# Side-chain edits in a minibinder designed against FlgN

The target was the flagellar protein FlgN from Desulfovibrio.

Target sequence: MESRIQENLSRQQRALVLLAELLDEEFSYLKSGKPQDVSRIEISIQELLRQLAMERVSLRSQVQSIVPGAKRVREILDSVPVEEGDALRDLLLKLDGLEQLCARQAAKNQNLVLALFDQSRKLLNFLQEKIQPKGTAYSAKGRMARASNAPTLVSGRL

Starting binder sequence: MSKKSFFDDDDDYLAKRAIAVALAILAMAIRQTTDPEKLKKLVELFDSLEKAEKSGDKGFSPEVIKEFQKFAFE

Predicted structure:
């Protein structure tokens, strides 16, 4: 019923729908400070991006099998049956919309990631100075003494 | 619309995105951690990833990735 190119584009469409949902969830978890959930979602996002990349490589091969030298589906629309060409045009339009939606959400997520990093920079610099002293003569002496006092917190748990 | 942003430069883009998200995750975890020993390790890992990100090092250590994975799933 569907051609191999139609099946490829349909798989990409389904992957992009899921990707948009995962990007929305990632944004929510970033905003609510849920690092374990962000990590789990990001693994799934990376797998979908790999799947999309593989489908695009396969698609290029399929396009060239119809018209040697063609690189894009749009270049073979006049070389397939009319009904198939119409279905391909429809799928291409839907894919373009989904790709734009995902790219916009991914940009929002990236901006939030950078803001969280910047917001935390002063705290992180302070903690790095306290935990990883860079000093030579006097810093080693002072920092070692403070490190020795850390076990008191652990014993308090019991 | 920037075509290279999300879909086009897969190898380099995916690596940079993974580092950026890992830094955000670590920043959030550091703010929520009360265990001094875990805090020290998280700060050390954050410092390593930040240096790799700033240097543009395409192949930051697989060891650092493995440490992040342990944290993310424990």
């Amino acid at each position: 019923m569907e051609s191999r190119i139609q099946e490829n584009l349909s798989r990409q469409q389904r992957a992009l729908v899921l990707l948009a949902e995962l990007l929305d969830e990632e944004f929510s978890y970033l905003k609510s400070g849920k690092p374990q959930d962000v990590s789990r979602i990001e693994i799934s996002i990376q797998e979908l991006l790999r799947q999309l990349a593989m489908e695009r490589v396969s698609l290029r091969s399929q396009v060239q099998s119809i018209v040697p030298g063609a690189k894009r589906v749009r270049e073979i629309l006049d070389s397939v049956p009319v009904e198939e060409g119409d279905a391909l045009r429809d799928l291409l339009l839907k894919l373009d919309g989904l790709e734009q939606l995902c790219a916009r959400q991914a940009a929002k997520n990236q901006n939030l990631v950078l803001a969280l990093f910047d917001q935390s920079r002063k705290l992180l610099n302070f903690l790095q100075e306290k935990i990883q002293p860079k000093g030579t003569a006097y810093s080693a002496k002072g920092r070692m003494a403070r490190a020795s006092n850390a076990p008191t917190l652990v014993s308090g748990r019991l | 619309m920037s075509k290279k942003s999300f879909f086009d430069d897969d190898d380099d883009y995916l690596a940079k995105r993974a580092i950026a998200v890992a830094l955000a995750i670590l920043a959030m975890a550091i703010r929520q951690t009360t265990d001094p020993e875990k805090l020290k390790k998280l700060v050390e890992l954050f410092d390593s990833l930040e240096k790799a990100e700033k240097s543009g090092d395409k192949g930051f250590s697989p060891e650092v990735i493995k440490e992040f994975q342990k944290f993310a799933f424990e």

All structures and binding outcomes described here were predicted computationally, and none was measured.

## The N-terminal loop and the helical core

Round 1 introduced F6M in the binder's N-terminal loop, where Phe6 had packed against target Leu19, Leu23, Leu49, Cys102 and Ala106. The edit was expected to strengthen the complex, and the variant became the incumbent. Met6 kept Leu49, Cys102 and Ala106, while binder Leu14 gained packing and a backbone hydrogen bond with target Gln46, and binder Arg17 packed against target Glu42. A flexible hydrophobic side chain may have let the neighbouring helix settle more closely.

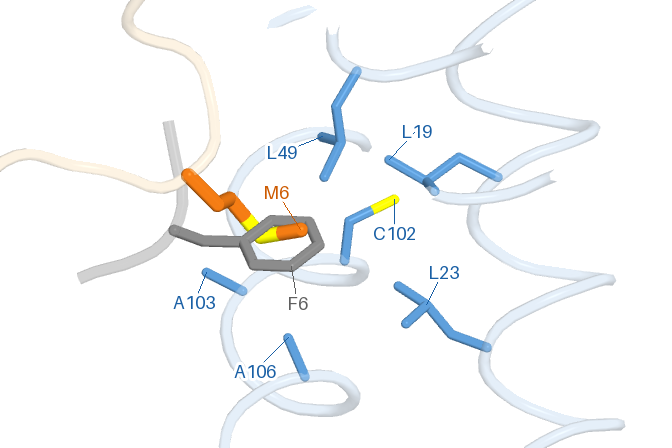
F6M beside target Leu19, Leu23, Leu49, Cys102 and Ala106, with the old side chain gray, the new one orange and target residues blue. In every panel, a dashed line is a polar contact in that particular model; a bond that most other predictions lack is treated as absent in the text.

Round 2 tested R17F in the binder's first helix, where Arg17 formed salt bridges with target Glu26 and Glu42. This left a far weaker predicted binder, with no reliable placement on the target. Phenylalanine offers neither charge nor a hydrogen-bond donor, so the glutamates were probably left without a partner.

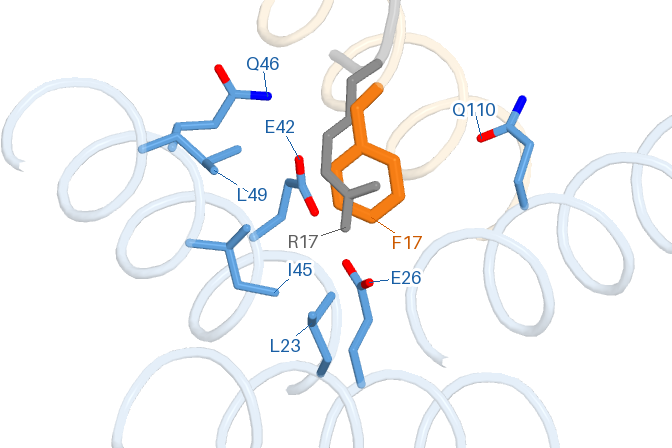
R17F near target Glu26 and Glu42, with the variant laid onto the earlier design's pose.

Round 3 made E53Y in the second helix, where Glu53 had no consistent contact with the target. Predicted engagement intensified, and the edit was carried forward alongside F6M. Tyr53 hydrogen-bonded to target Gln110 and packed against Leu114 and Phe117, while binder Ile30 picked up target Leu124. Tyrosine plausibly suited this mixed surface, its ring covering the hydrophobic residues and its hydroxyl able to meet a polar one.

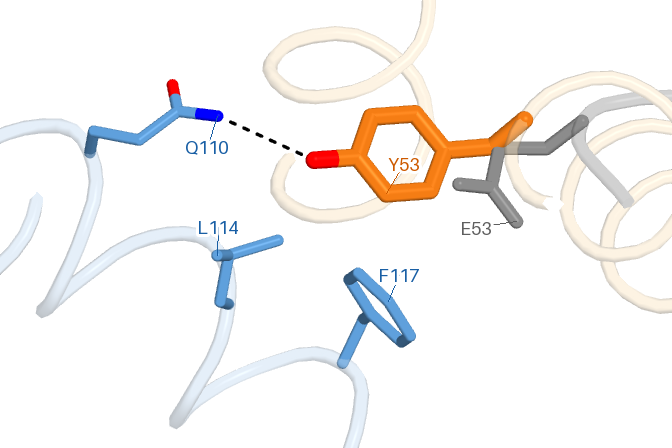
E53Y with target Gln110, Leu114 and Phe117.

Round 4 combined R17L with F46L. Arg17 paired with the target's two glutamates, and Phe46, in the second helix, lay against target Phe117, Ser120, Arg121 and Leu124. The pair was expected to weaken the complex greatly, and no dependable pose emerged. Loss of the salt bridges was a likely cause, although this round could not separate it from the loss of the aromatic ring.

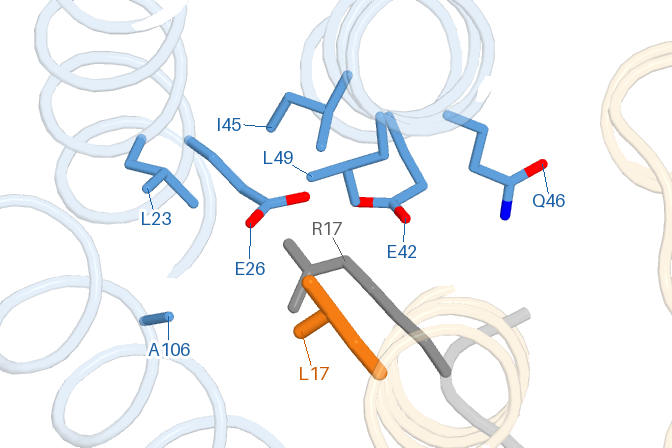
R17L near target Glu26, Glu42 and Leu49.

Round 5 tried V21T in the first helix, where Val21 rested against target Glu42. The result was about as good a predicted binder, and the incumbent stayed. Thr21 kept the contact, probably because threonine resembles valine in size and branching, although binder Gln69 stopped packing against target Ser39.

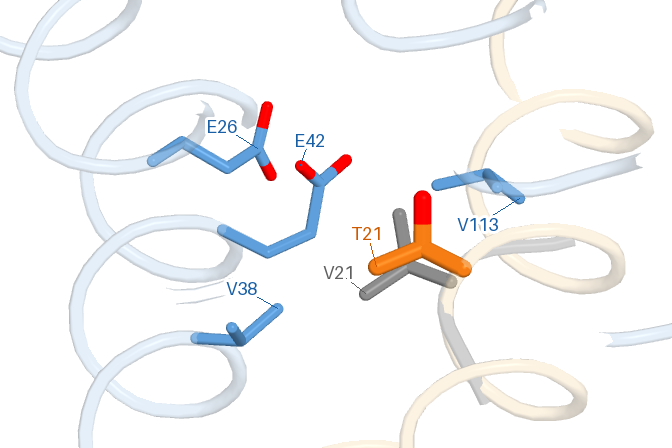
V21T with target Glu26, Val38, Glu42 and Val113.

## The two ends of the interface

Round 6 placed F7R in the loop, where Phe7 touched target Leu16, Leu19, Leu49, Leu52, Arg56 and Glu99. Predicted engagement persisted essentially unchanged, and the edit was not kept. The pose shifted, Arg7 lay near the like-charged target Arg60, and binder Met6 and Asp9 lost packing. These apparently unfavourable changes did not explain the neutral outcome.

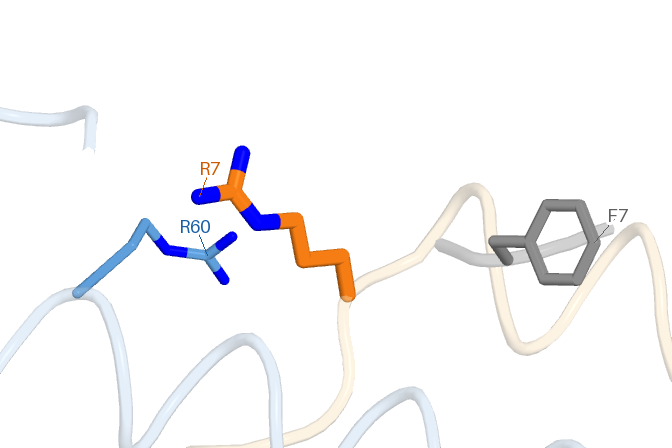
F7R near target Arg60, with the old binder laid onto the new pose.

Round 7 examined D47H in the second helix, where Asp47 formed a salt bridge with target Arg121. The complex was expected to remain about as strong, so the incumbent stood. His47 packed against target Leu124 and Gln128 and hydrogen-bonded to the latter, which may have offset the lost charge pair.

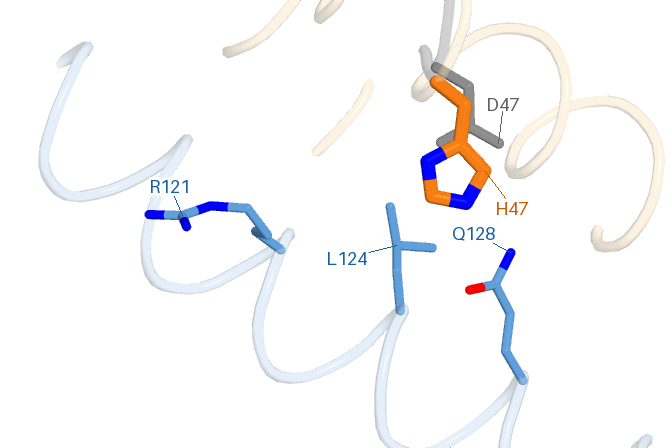
D47H with target Arg121, Leu124 and Gln128.

Round 8 paired K4Y with F73L. Lys4, in the loop, had no stable target contact, whereas Phe73, in the third helix, packed against target Pro35 and Gln36. Together the edits gave a far stronger predicted binder, and both entered the incumbent. Tyr4 lay against target Glu99 and Gln100, and Leu73 kept its predecessor's partners. The pose shifted, and binder Pro62 and Ile65 lost their packing. The added aromatic surface, a better fit of the smaller leucine, or both could have been responsible.

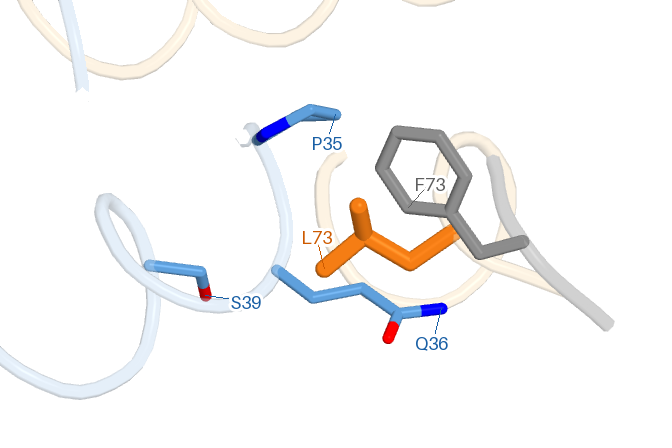
F73L with target Pro35, Gln36 and Ser39.

## The first helix and its neighbours

Round 9 introduced M28I, where the binder's Met28 touched target Gly33 and Pro35. Modelled engagement held steady, and the edit was set aside. Ile28 kept both partners and reached target Leu116, while binder Pro36 met target Ser155. The site appeared to accept either hydrophobic shape.

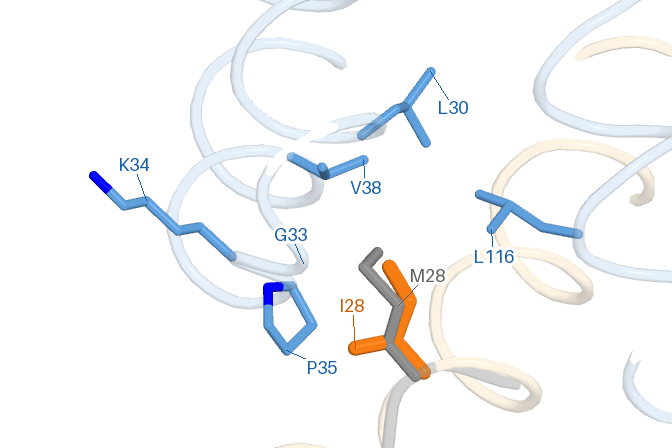
M28I with target Gly33, Pro35 and Leu116.

Round 10 made I25V, shortening a side chain that packed against target Pro35, Val38 and Ser39. This was expected to leave the complex much as it was, and the incumbent remained. Val25 lost Pro35, but binder Gln32 took up that contact and binder Met28 reached target Val38, so neighbours may have compensated.

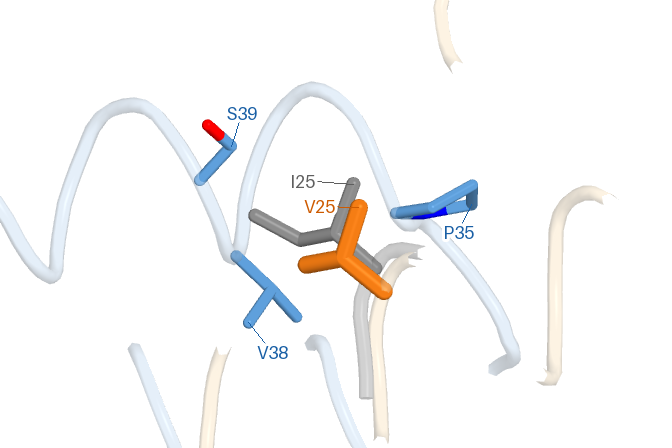
I25V with target Pro35, Val38 and Ser39.

Round 11 joined M28I to Q69L. Met28 lay on target Gly33 and Pro35, and Gln69, in the third helix, hydrogen-bonded to target Ser39. The pair yielded a comparably good predicted binder and was not adopted. Ile28 added target Leu30 and Leu116, whereas Leu69 only grazed Ser39 and binder Tyr53 lost its hydrogen bond to target Gln110. Extra packing may have balanced the lost polar contacts.

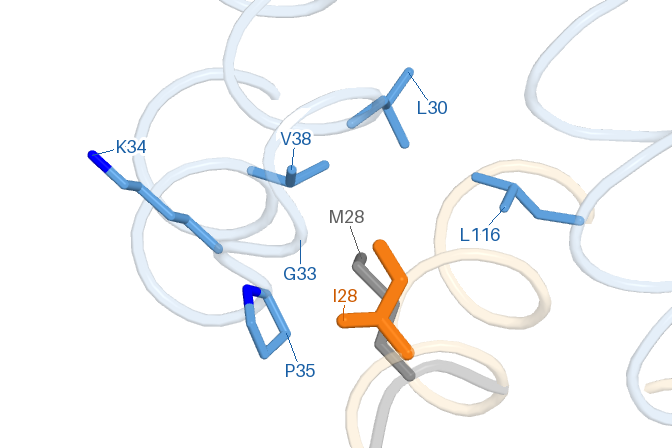
M28I with target Leu30, Gly33, Pro35 and Leu116.

Round 12 combined R17W with R31Y. Arg17 bridged target Glu26 and Glu42, while Arg31 merely skirted target Gln119, Ser120 and Leu123. Predicted engagement waned, and both edits were dropped. Trp17 hydrogen-bonded to Glu42 and packed against it and target Asn109 and Gln110; Tyr31 only brushed Leu123. Binder Leu14 and Ile25 also lost packing. The indole's hydrogen bond may have partly replaced the salt bridges, though the effect of R31Y could not be separated.

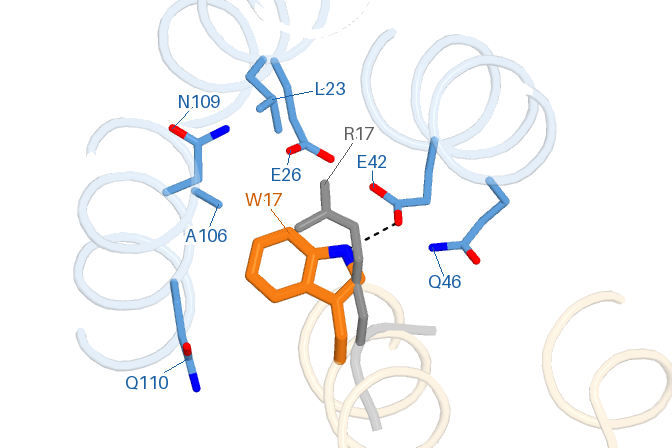
R17W with target Glu26, Glu42, Asn109 and Gln110.

Round 13 repeated V21T on the newer incumbent, whose Val21 still packed against target Glu42. No appreciable change in the complex's strength was expected, and valine stayed. Thr21 again preserved the contact, suggesting that the site tolerated a hydroxyl without benefiting from it.

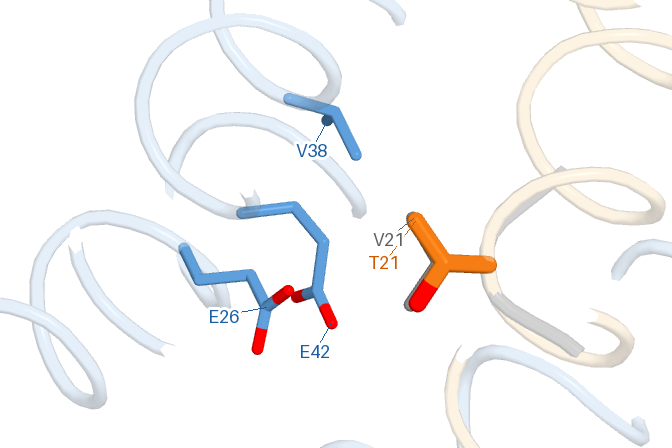
V21T with target Glu26, Val38 and Glu42.

Round 14 tested A20T with S48K. Ala20 lay just at the edge of target Gln110 and Val113, and Ser48, in the second helix, made no lasting target contact. The variant was predicted to be an equally good binder and was not retained. Thr20 remained marginal and Lys48 found no partner, which probably explained the lack of effect.

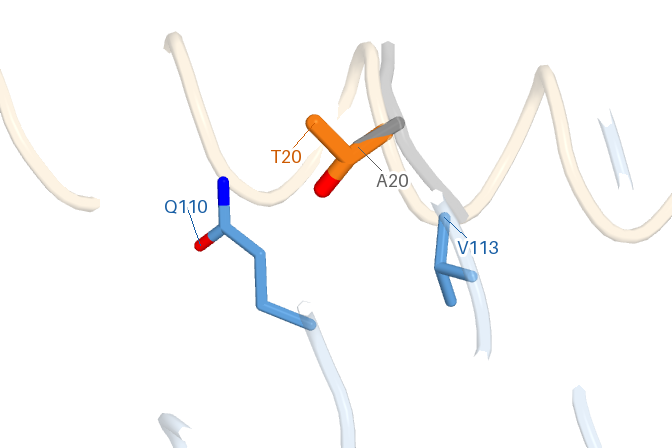
A20T near target Gln110 and Val113.

## The loop and the adjoining helix

Round 15 introduced F7D, where the binder's Phe7 covered the target's leucine-rich patch and formed a backbone hydrogen bond with target Arg56. Computed engagement stayed about level, and the incumbent was kept. Asp7 found no steady partner, the pose shifted, and binder Tyr4 and Met6 lost packing. The contacts again failed to explain the outcome, but tolerance of either charge suggested that Phe7 mattered less than its packing implied.

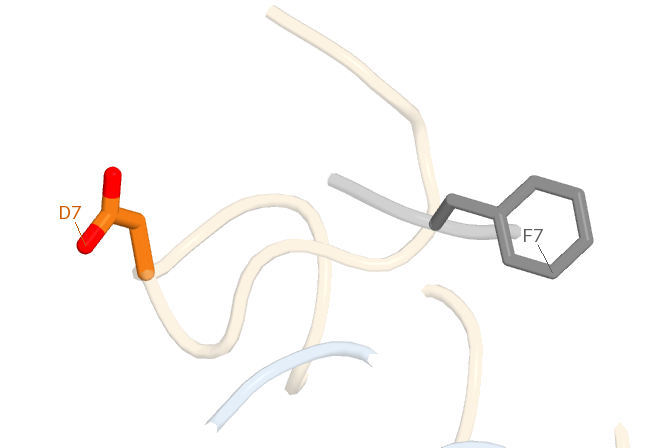
F7D with the old binder laid onto the new pose and no target residue close enough to be drawn.

Round 16 paired Y4K with I25M. Tyr4 rested on target Glu99 and Gln100, and Ile25 on target Pro35, Val38 and Ser39. The edits were expected to weaken the complex severely and were discarded. Lys4 had no stable contact, Met25 lost Val38, the pose shifted, and binder Tyr53 lost its hydrogen bond to target Gln110. A role for Tyr4 would fit round 8, yet its contacts had vanished without predicted cost in round 15, and the unbranched methionine could also have been responsible.

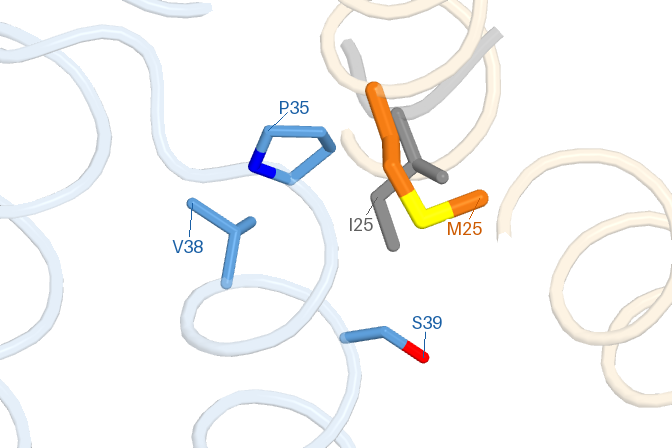
I25M with target Pro35, Val38 and Ser39.

Round 17 tested R17L alone, replacing the arginine that paired with target Glu26 and Glu42. It left a far weaker predicted binder that could not be confidently positioned, and the incumbent stood. This edit was therefore probably sufficient to explain round 4, leaving the effect of F46L unknown. Like phenylalanine, leucine had nothing to offer the carboxylates.

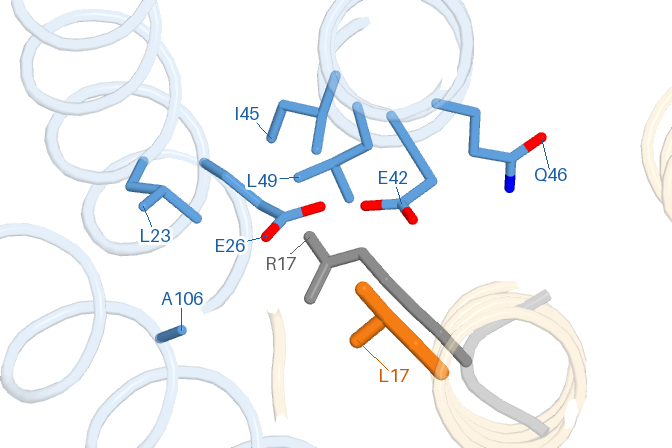
R17L near target Glu26, Glu42 and Leu49.

## The interface as a whole

The best design was the round 8 variant, carrying K4Y, F6M, E53Y and F73L. It had a confidently modelled interface and was predicted to bind far better than the starting design.

Final binder sequence: MSKYSMFDDDDDYLAKRAIAVALAILAMAIRQTTDPEKLKKLVELFDSLEKAYKSGDKGFSPEVIKEFQKFALE

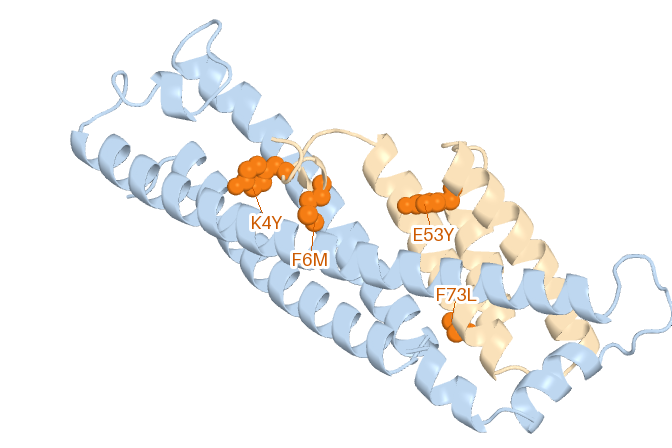
The final complex, with the target pale blue, the binder pale orange and side chains that differ from the start as orange spheres.

The predictions most clearly favoured arginine at binder position 17, facing target Glu26 and Glu42. They also favoured tyrosine at 53, against target Gln110, Leu114 and Phe117, and flexible, hydrophobic methionine at 6, near target Ala103 and Ala106. Tyr4 and Leu73 were supported as a pair. Binder Phe46 and Glu50 met target Phe117 and Arg121, but neither was tested alone.

Small branched residues suited binder position 21, isoleucine or valine suited 25, and methionine or isoleucine suited 28, while 7 and 47 tolerated changes of chemistry. The predictions argued against combining Lys4 with Met25 and, above all, against placing an uncharged hydrophobic side chain at position 17, opposite the target's paired glutamates.